The target was a DUF1659 domain-containing protein from Bacillaceae.

Target sequence: MAVITEVQEMSLHLIYHAGTDQNGKPIMKNKVYRNVKLDAQPENMQEAALAIASLQTRTLENIQLTSTAGVNEA

Starting minibinder: SVDEELRRAAEYLERKLDAVFGPGSEFNRVAAEAAAIVALEAAGRISAAEARRRKRRLLRENPYVVARRIGLPPPESDAEFDRFFDLVDQ

Backbone model:
């Protein structure tokens, strides 16, 4: 039996620049949107993140995808 | 018309959000409409003042969707909404 990884869920992370602290270091805010369809395409993920970011005025600095995978025998 | 342009842009963007998160989401629709307003402003089809007015109306009509996004209860008064909108639109 082979041991495989199998993606079970994915989330989009929208990383916003939320200002600077008193030392000049940037403050970042992470907003997580769960339940990304496992077949979602990267172009659609980017457009979706930009659409969500339009609800507020902070600069969207980064878009990240995280996933959870099972490690199981096939 | 500008209204037709906004509707078409919002429909396109909602399809993109639906492709990522699944259909039937009130959040997808509101995010798509906000993005359409921003897109038409960027294209010079509406002024910044008009875009702000349209975004304000959208958020007033959908306070629960936005409140859930930032983890706050919906505003209970016009004054609370004005402060809420200033925070969201800033």

All structures and outcomes here are computed predictions, and no affinity was measured.

## Mutant 1: A34Q, R69E

The binder's Ala34 (helix 2) lay against target Leu55, and its Arg69 (helix 4) against target Tyr33. The mutant ranked better than the start, and both mutations were kept. Gln34 added a hydrogen bond to the backbone of target Ser54, while Glu69 formed a salt bridge with target Lys31 and a hydrogen bond to Tyr33. An acid probably suited the nearby lysine better than arginine had, though either mutation could have supplied the gain.

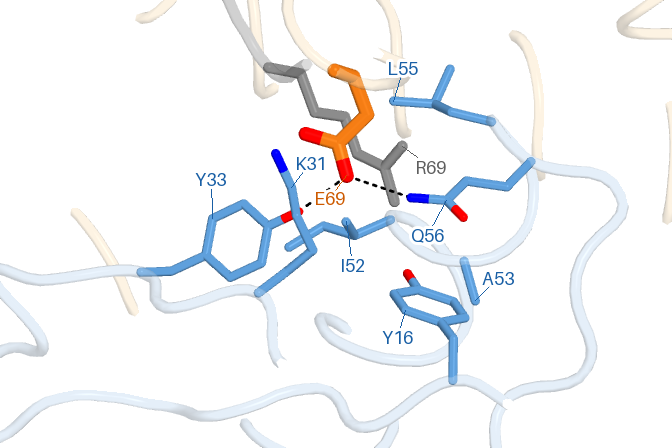
R69E near target Lys31, Tyr33 and Leu55, with the old side chain gray, the new one orange and target residues blue. Here and below, any dashes link polar atoms that lie close in one sampled model; the text follows the consensus of the predictions, so the two can differ.

## Mutant 2: V20W, A31M

Binder Val20 (helix 1) sat among target Val36, Asn44, Met45 and Ala48, its backbone hydrogen-bonded to that of target Lys37. Binder Ala31 (helix 2) touched target Leu55. Predicted affinity was far lower than for the best design so far. The binder could not be placed reliably, perhaps because one or both larger side chains lacked room.

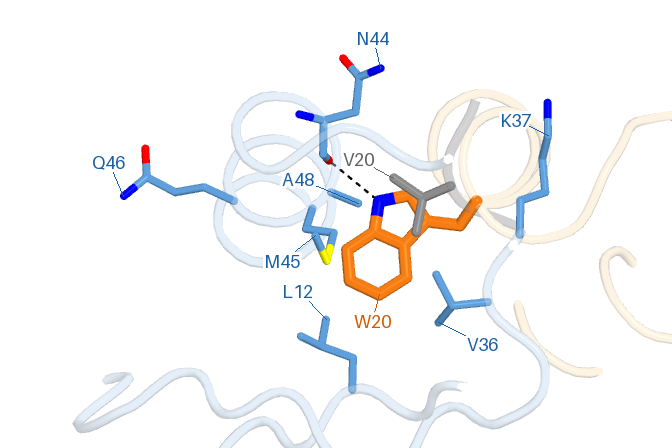
V20W among target Val36, Asn44, Met45 and Ala48.

## Mutant 3: E69R, V88A

Binder Glu69 bonded to target Lys31 and Tyr33, whereas binder Val88 (helix 5) only grazed target Thr57. The result was a large predicted loss. Ala88 still grazed Thr57, but Arg69 made none of the glutamate's bonds, so the charge reversal was the likelier cause.

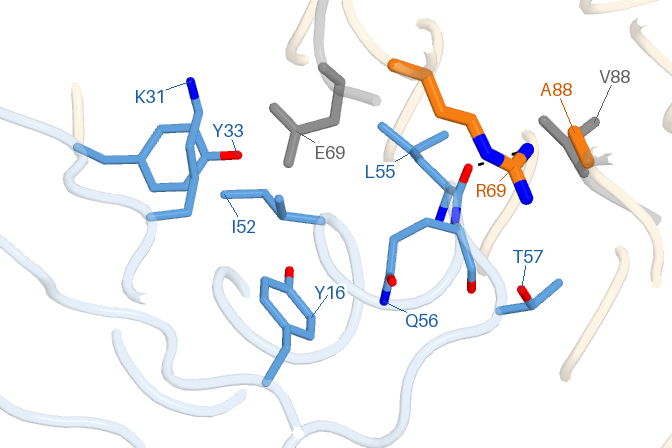
E69R and V88A with target Lys31, Tyr33 and Thr57.

## Mutant 4: F21A, L87A

The binder's Phe21 (helix 1) nestled among target Leu12, Tyr33, Val36 and Ile52, and its Leu87 (helix 5) brushed target Thr57. This pair was expected to reduce affinity sharply. No dependable complex emerged, plausibly because alanine left the ring's hydrophobic pocket empty.

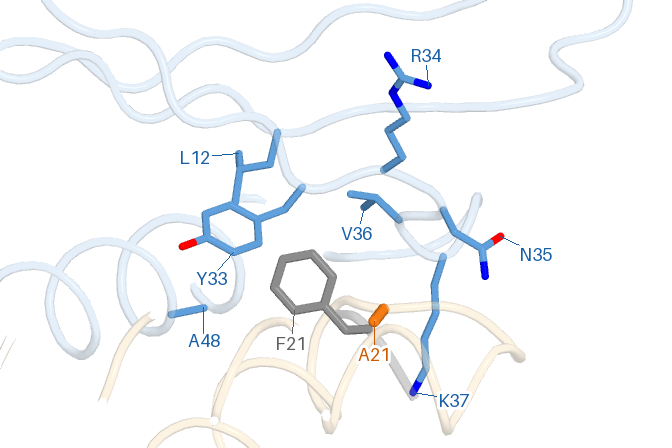
F21A beside target Leu12, Tyr33 and Val36.

## Mutant 5: A35W, E69M

Binder Ala35 (helix 2) rested on target Ala51, its backbone bonded to target Ser54, while binder Glu69 engaged target Lys31 and Tyr33. The mutant ranked far worse. With no reliable placement, the cause stayed uncertain: tryptophan may have crowded the target helix, and methionine could not replace a salt bridge.

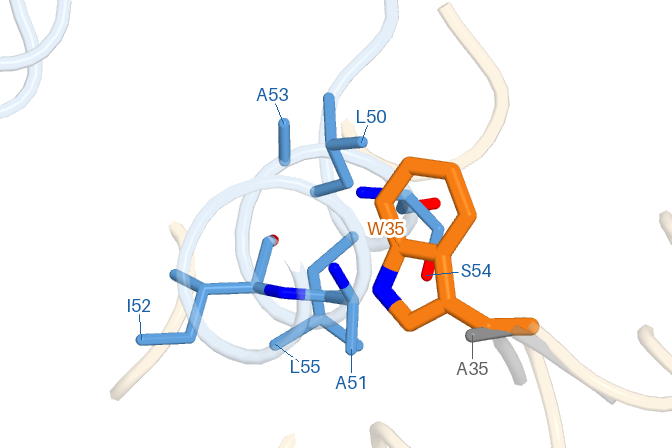
A35W, laid onto the earlier design's pose, near target Ala51 and Ser54.

## Mutant 6: Y12H, V30A

Binder Tyr12 (helix 1) hydrogen-bonded to target Glu47, and binder Val30 (helix 2) skimmed target Leu55. Predicted affinity was about the same, and neither mutation was kept. His12 scarcely reached Glu47, Ala30 remained marginal, and binder Ala31 gained contact with target Ile52. The tyrosine's bond seemed dispensable here.

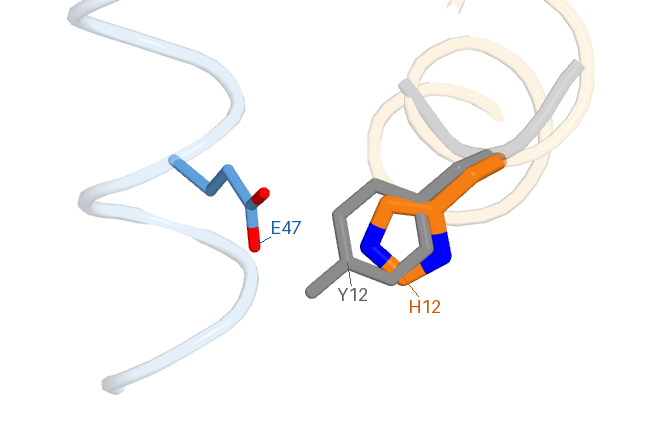
Y12H next to target Glu47.

## Mutant 7: Q34H

Binder Gln34 lay against target Ser54 and Leu55 and bonded to the serine's backbone. Histidine was expected to enhance affinity, making this the best design so far. His34 preserved those contacts and added a hydrogen bond to the Ser54 side chain, which probably outweighed the loss of binder Ala35's backbone bond to the same serine.

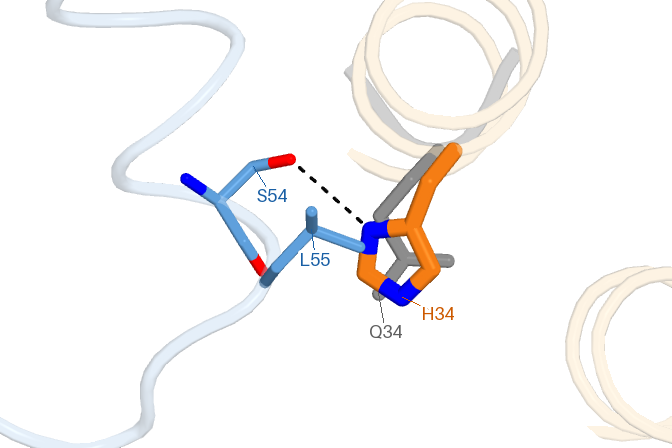
Q34H against target Ser54 and Leu55.

## Mutant 8: A19P, A31H, E69T

In the binder, Ala19 (helix 1) touched target Asn44, Ala31 lay close to target Ile52 and its neighbors, and Glu69 bonded to target Lys31 and Tyr33. A large predicted loss followed. Pro19 made only faint contact, His31 pressed on target Ala51, Ile52 and Leu55, and Thr69 retained only Leu55. Helix strain from proline and the missing glutamate bonds were both plausible causes.

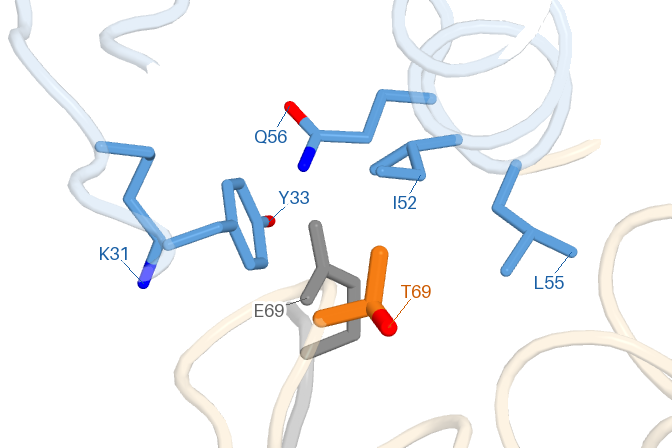
E69T near target Lys31, Tyr33 and Leu55.

## Mutant 9: A19E, F21M

Binder Ala19 met target Asn44, and binder Phe21 filled the pocket around target Val36. The mutant was expected to be a much weaker binder. Glu19 gained a hydrogen bond to Asn44, but Met21 reached only target Tyr33, suggesting that a flexible chain filled the pocket less well than a ring.

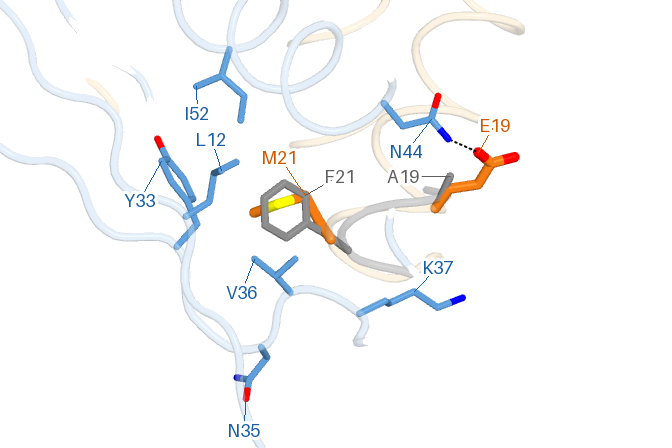
F21M and A19E with target Tyr33, Val36 and Asn44.

## Mutant 10: K16H

Binder Lys16 (helix 1) made a hydrogen bond to target Asn44 and a salt bridge with target Glu47. With histidine, predicted affinity was lower. His16 touched both residues but bonded to neither, probably because it is shorter and mostly uncharged.

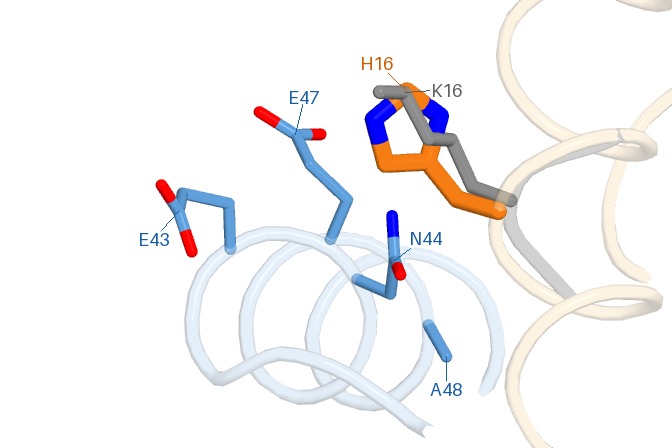
K16H beside target Asn44 and Glu47.

## Mutant 11: F21R, V38T

The binder's Phe21 occupied the target's hydrophobic pocket, and its Val38 (helix 2) lightly touched target Ser54. This combination ranked far worse. The binder shifted, with Arg21 meeting target Asn35 and the backbone of target Arg34, and Thr38 meeting target Gln56. The pocket likely disfavored a charge.

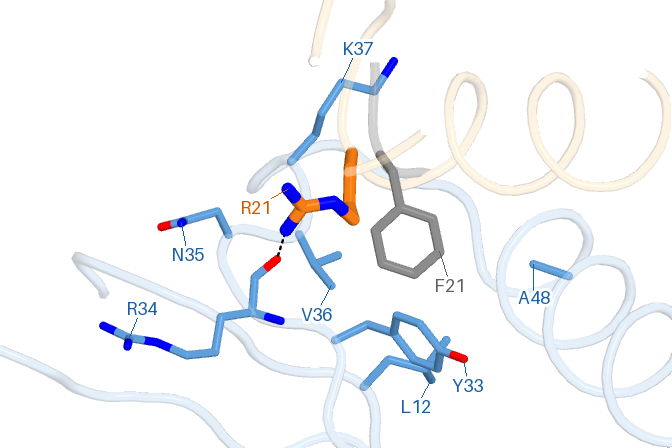
F21R near target Tyr33, Arg34 and Asn35.

## Mutant 12: Y12L, H34A, E69R

All of these binder residues made hydrogen bonds: Tyr12 to target Glu47, His34 to target Ser54, and Glu69 to target Lys31 and Tyr33. Replacing them was expected to reduce affinity greatly. Leu12 had no lasting contact, while Ala34 and Arg69 merely rested on target Leu55 and Tyr33, respectively. The combined loss of polar bonds was the likely reason.

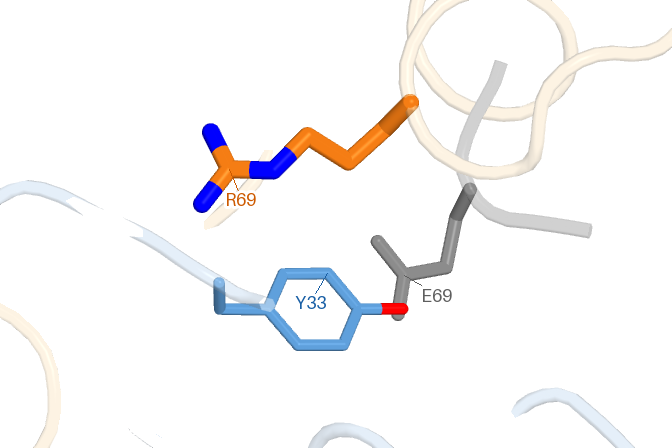
E69R beside target Tyr33, with the old binder laid onto the new pose.

## Mutant 13: F21M, A35L

Binder Phe21 contacted target Leu12, Tyr33, Val36 and Ile52, and binder Ala35 sat on target Ala51. Predicted affinity came out far lower. Met21 kept only Tyr33 and Val36, and Leu35 met Tyr33 and Ile52 instead of Ala51. Poorer pocket filling and added bulk may both have disturbed the fit.

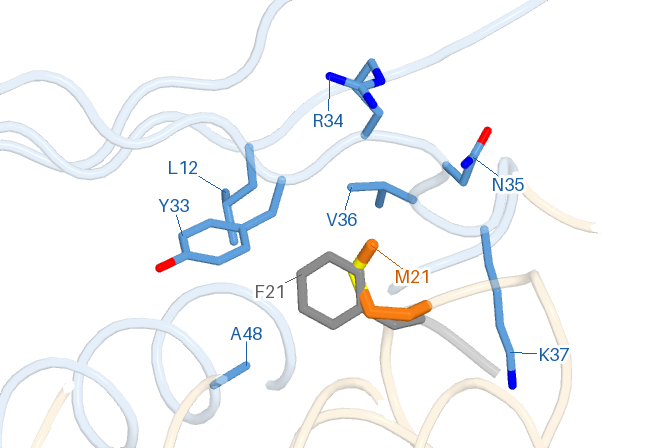
F21M among target Leu12, Tyr33 and Val36.

## Mutant 14: F21S

Binder Phe21, in the pocket by target Tyr33 and Val36, was changed alone. The predicted loss was large, and no trustworthy placement remained. This mutation was therefore enough by itself, presumably because a small polar group could not cover the hydrophobic surface.

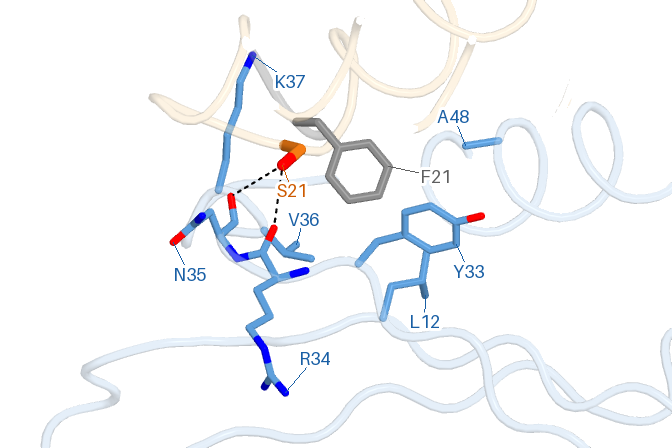
F21S facing target Leu12, Tyr33 and Val36.

## Mutant 15: A9I, I70L

Binder Ala9 (helix 1) had no consistent target contact, and binder Ile70 (helix 4) just reached target Leu55. The ranking hardly moved, so mutant 7 remained the best design so far. Neither new side chain engaged the target steadily, which probably explained the lack of effect.

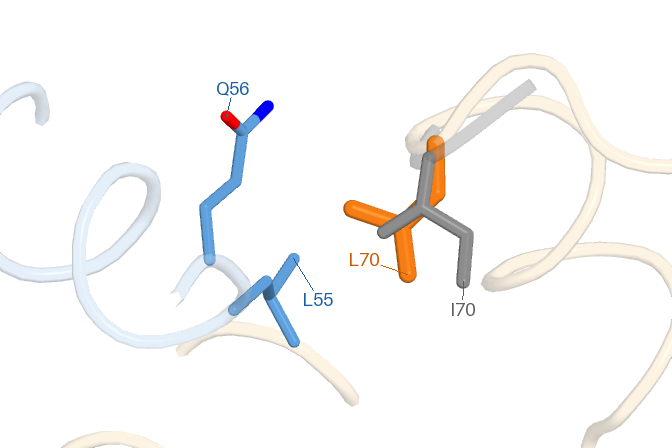
I70L near target Leu55 and Gln56.

## Mutant 16: K16R, E69Q

Binder Lys16 bonded to target Asn44 and Glu47, and binder Glu69 to target Lys31 and Tyr33. The mutant was expected to be a far weaker binder. Arg16 kept the Glu47 salt bridge but lost Asn44, and Gln69 moved to the backbone of target Arg34. Even these conservative changes apparently upset the bonding geometry, though their effects could not be separated.

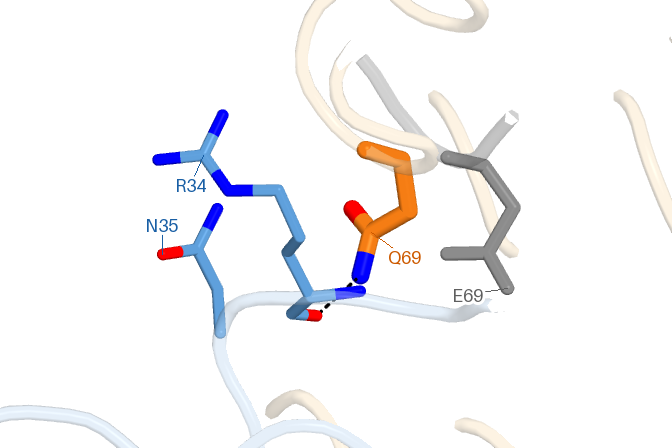
E69Q by target Arg34 and Asn35, with the old binder laid onto the new pose.

## Mutant 17: A35T, R68Y, E69I

On the binder, Ala35 touched target Ala51, Arg68 (helix 4) grazed target Lys31, and Glu69 bonded to target Lys31 and Tyr33. Together the mutations ranked far worse. Thr35 hydrogen-bonded to target Ala51 and Ser54, Tyr68 stayed peripheral, and Ile69 lay on target Leu55 and Gln56. The threonine's bonds seemingly could not make up for the glutamate's.

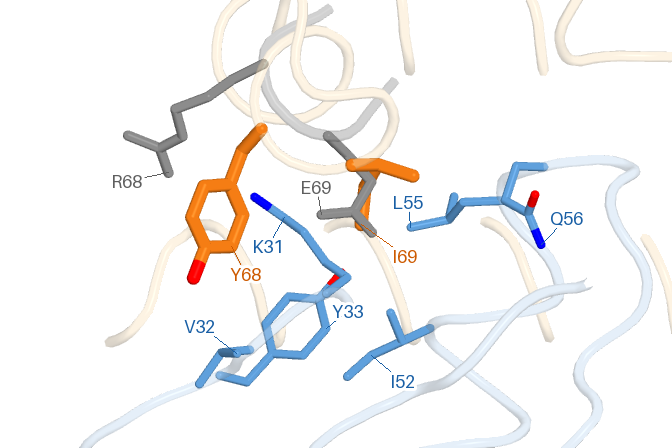
E69I and R68Y with target Lys31, Tyr33, Leu55 and Gln56.

## Mutant 18: A9I, I70F, D89K

Binder Ala9 and Asp89 (helix 5) lacked stable target contacts, and binder Ile70 brushed target Leu55. The outcome was a predicted gain, and all three mutations were kept. Phe70 packed against target Leu55 and Gln56, while Lys89 bonded to the Leu55 backbone and, through its own backbone, to target Thr57. Ile9 still made no steady contact, so the gain probably came from Phe70, Lys89 or both.

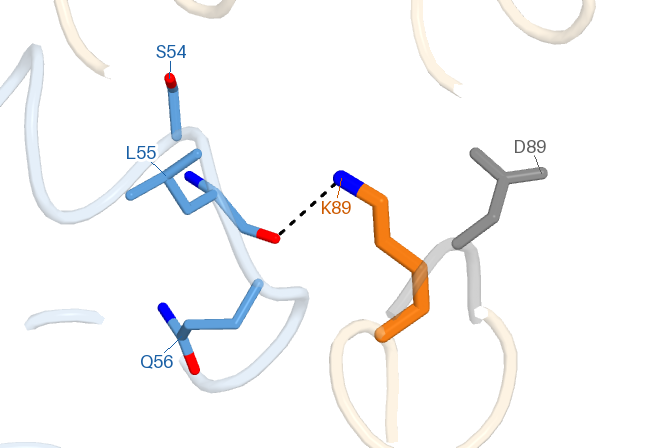
D89K near target Ser54, Leu55 and Gln56, with the old binder laid onto the new pose.

## Final design and what the predictions favored

Mutant 18 was the best overall. It carried A9I, A34H, R69E, I70F and D89K, had a confidently predicted interface, and ranked far better than the start.

Final sequence: SVDEELRRIAEYLERKLDAVFGPGSEFNRVAAEHAAIVALEAAGRISAAEARRRKRRLLRENPYVVAREFGLPPPESDAEFDRFFDLVKQ

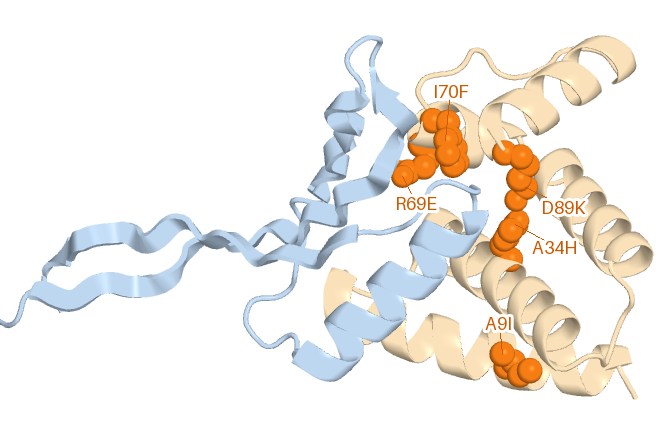
The final complex, with the target pale blue, the binder pale orange and side chains that differ from the start as orange spheres.

The predictions favored a hydrophobic center, with binder Phe21 against target Tyr33, Val36 and Ile52, supported by binder Leu17, Val20 and Phe27. Every mutant lacking Phe21 ranked far worse. So did those enlarging binder Val20, Ala31 or Ala35, although these always carried other mutations.

Around that center, the favored binder residues were polar: Lys16 for target Asn44 and Glu47, His34 for target Ser54, and an acidic Glu69 for target Lys31 and Tyr33. Single mutations supported the first two. Glu69 was never changed alone, but every mutant replacing it showed a large predicted loss. At the edge, an aromatic Phe70 and a basic Lys89 were favored together near target Leu55 to Thr57, while binder positions 9, 12 and 30 appeared more tolerant.

The predictions argued against small, flexible or charged replacements for binder Phe21, extra bulk where the helices met closely, and giving up the bonds made by binder positions 16, 34 and 69.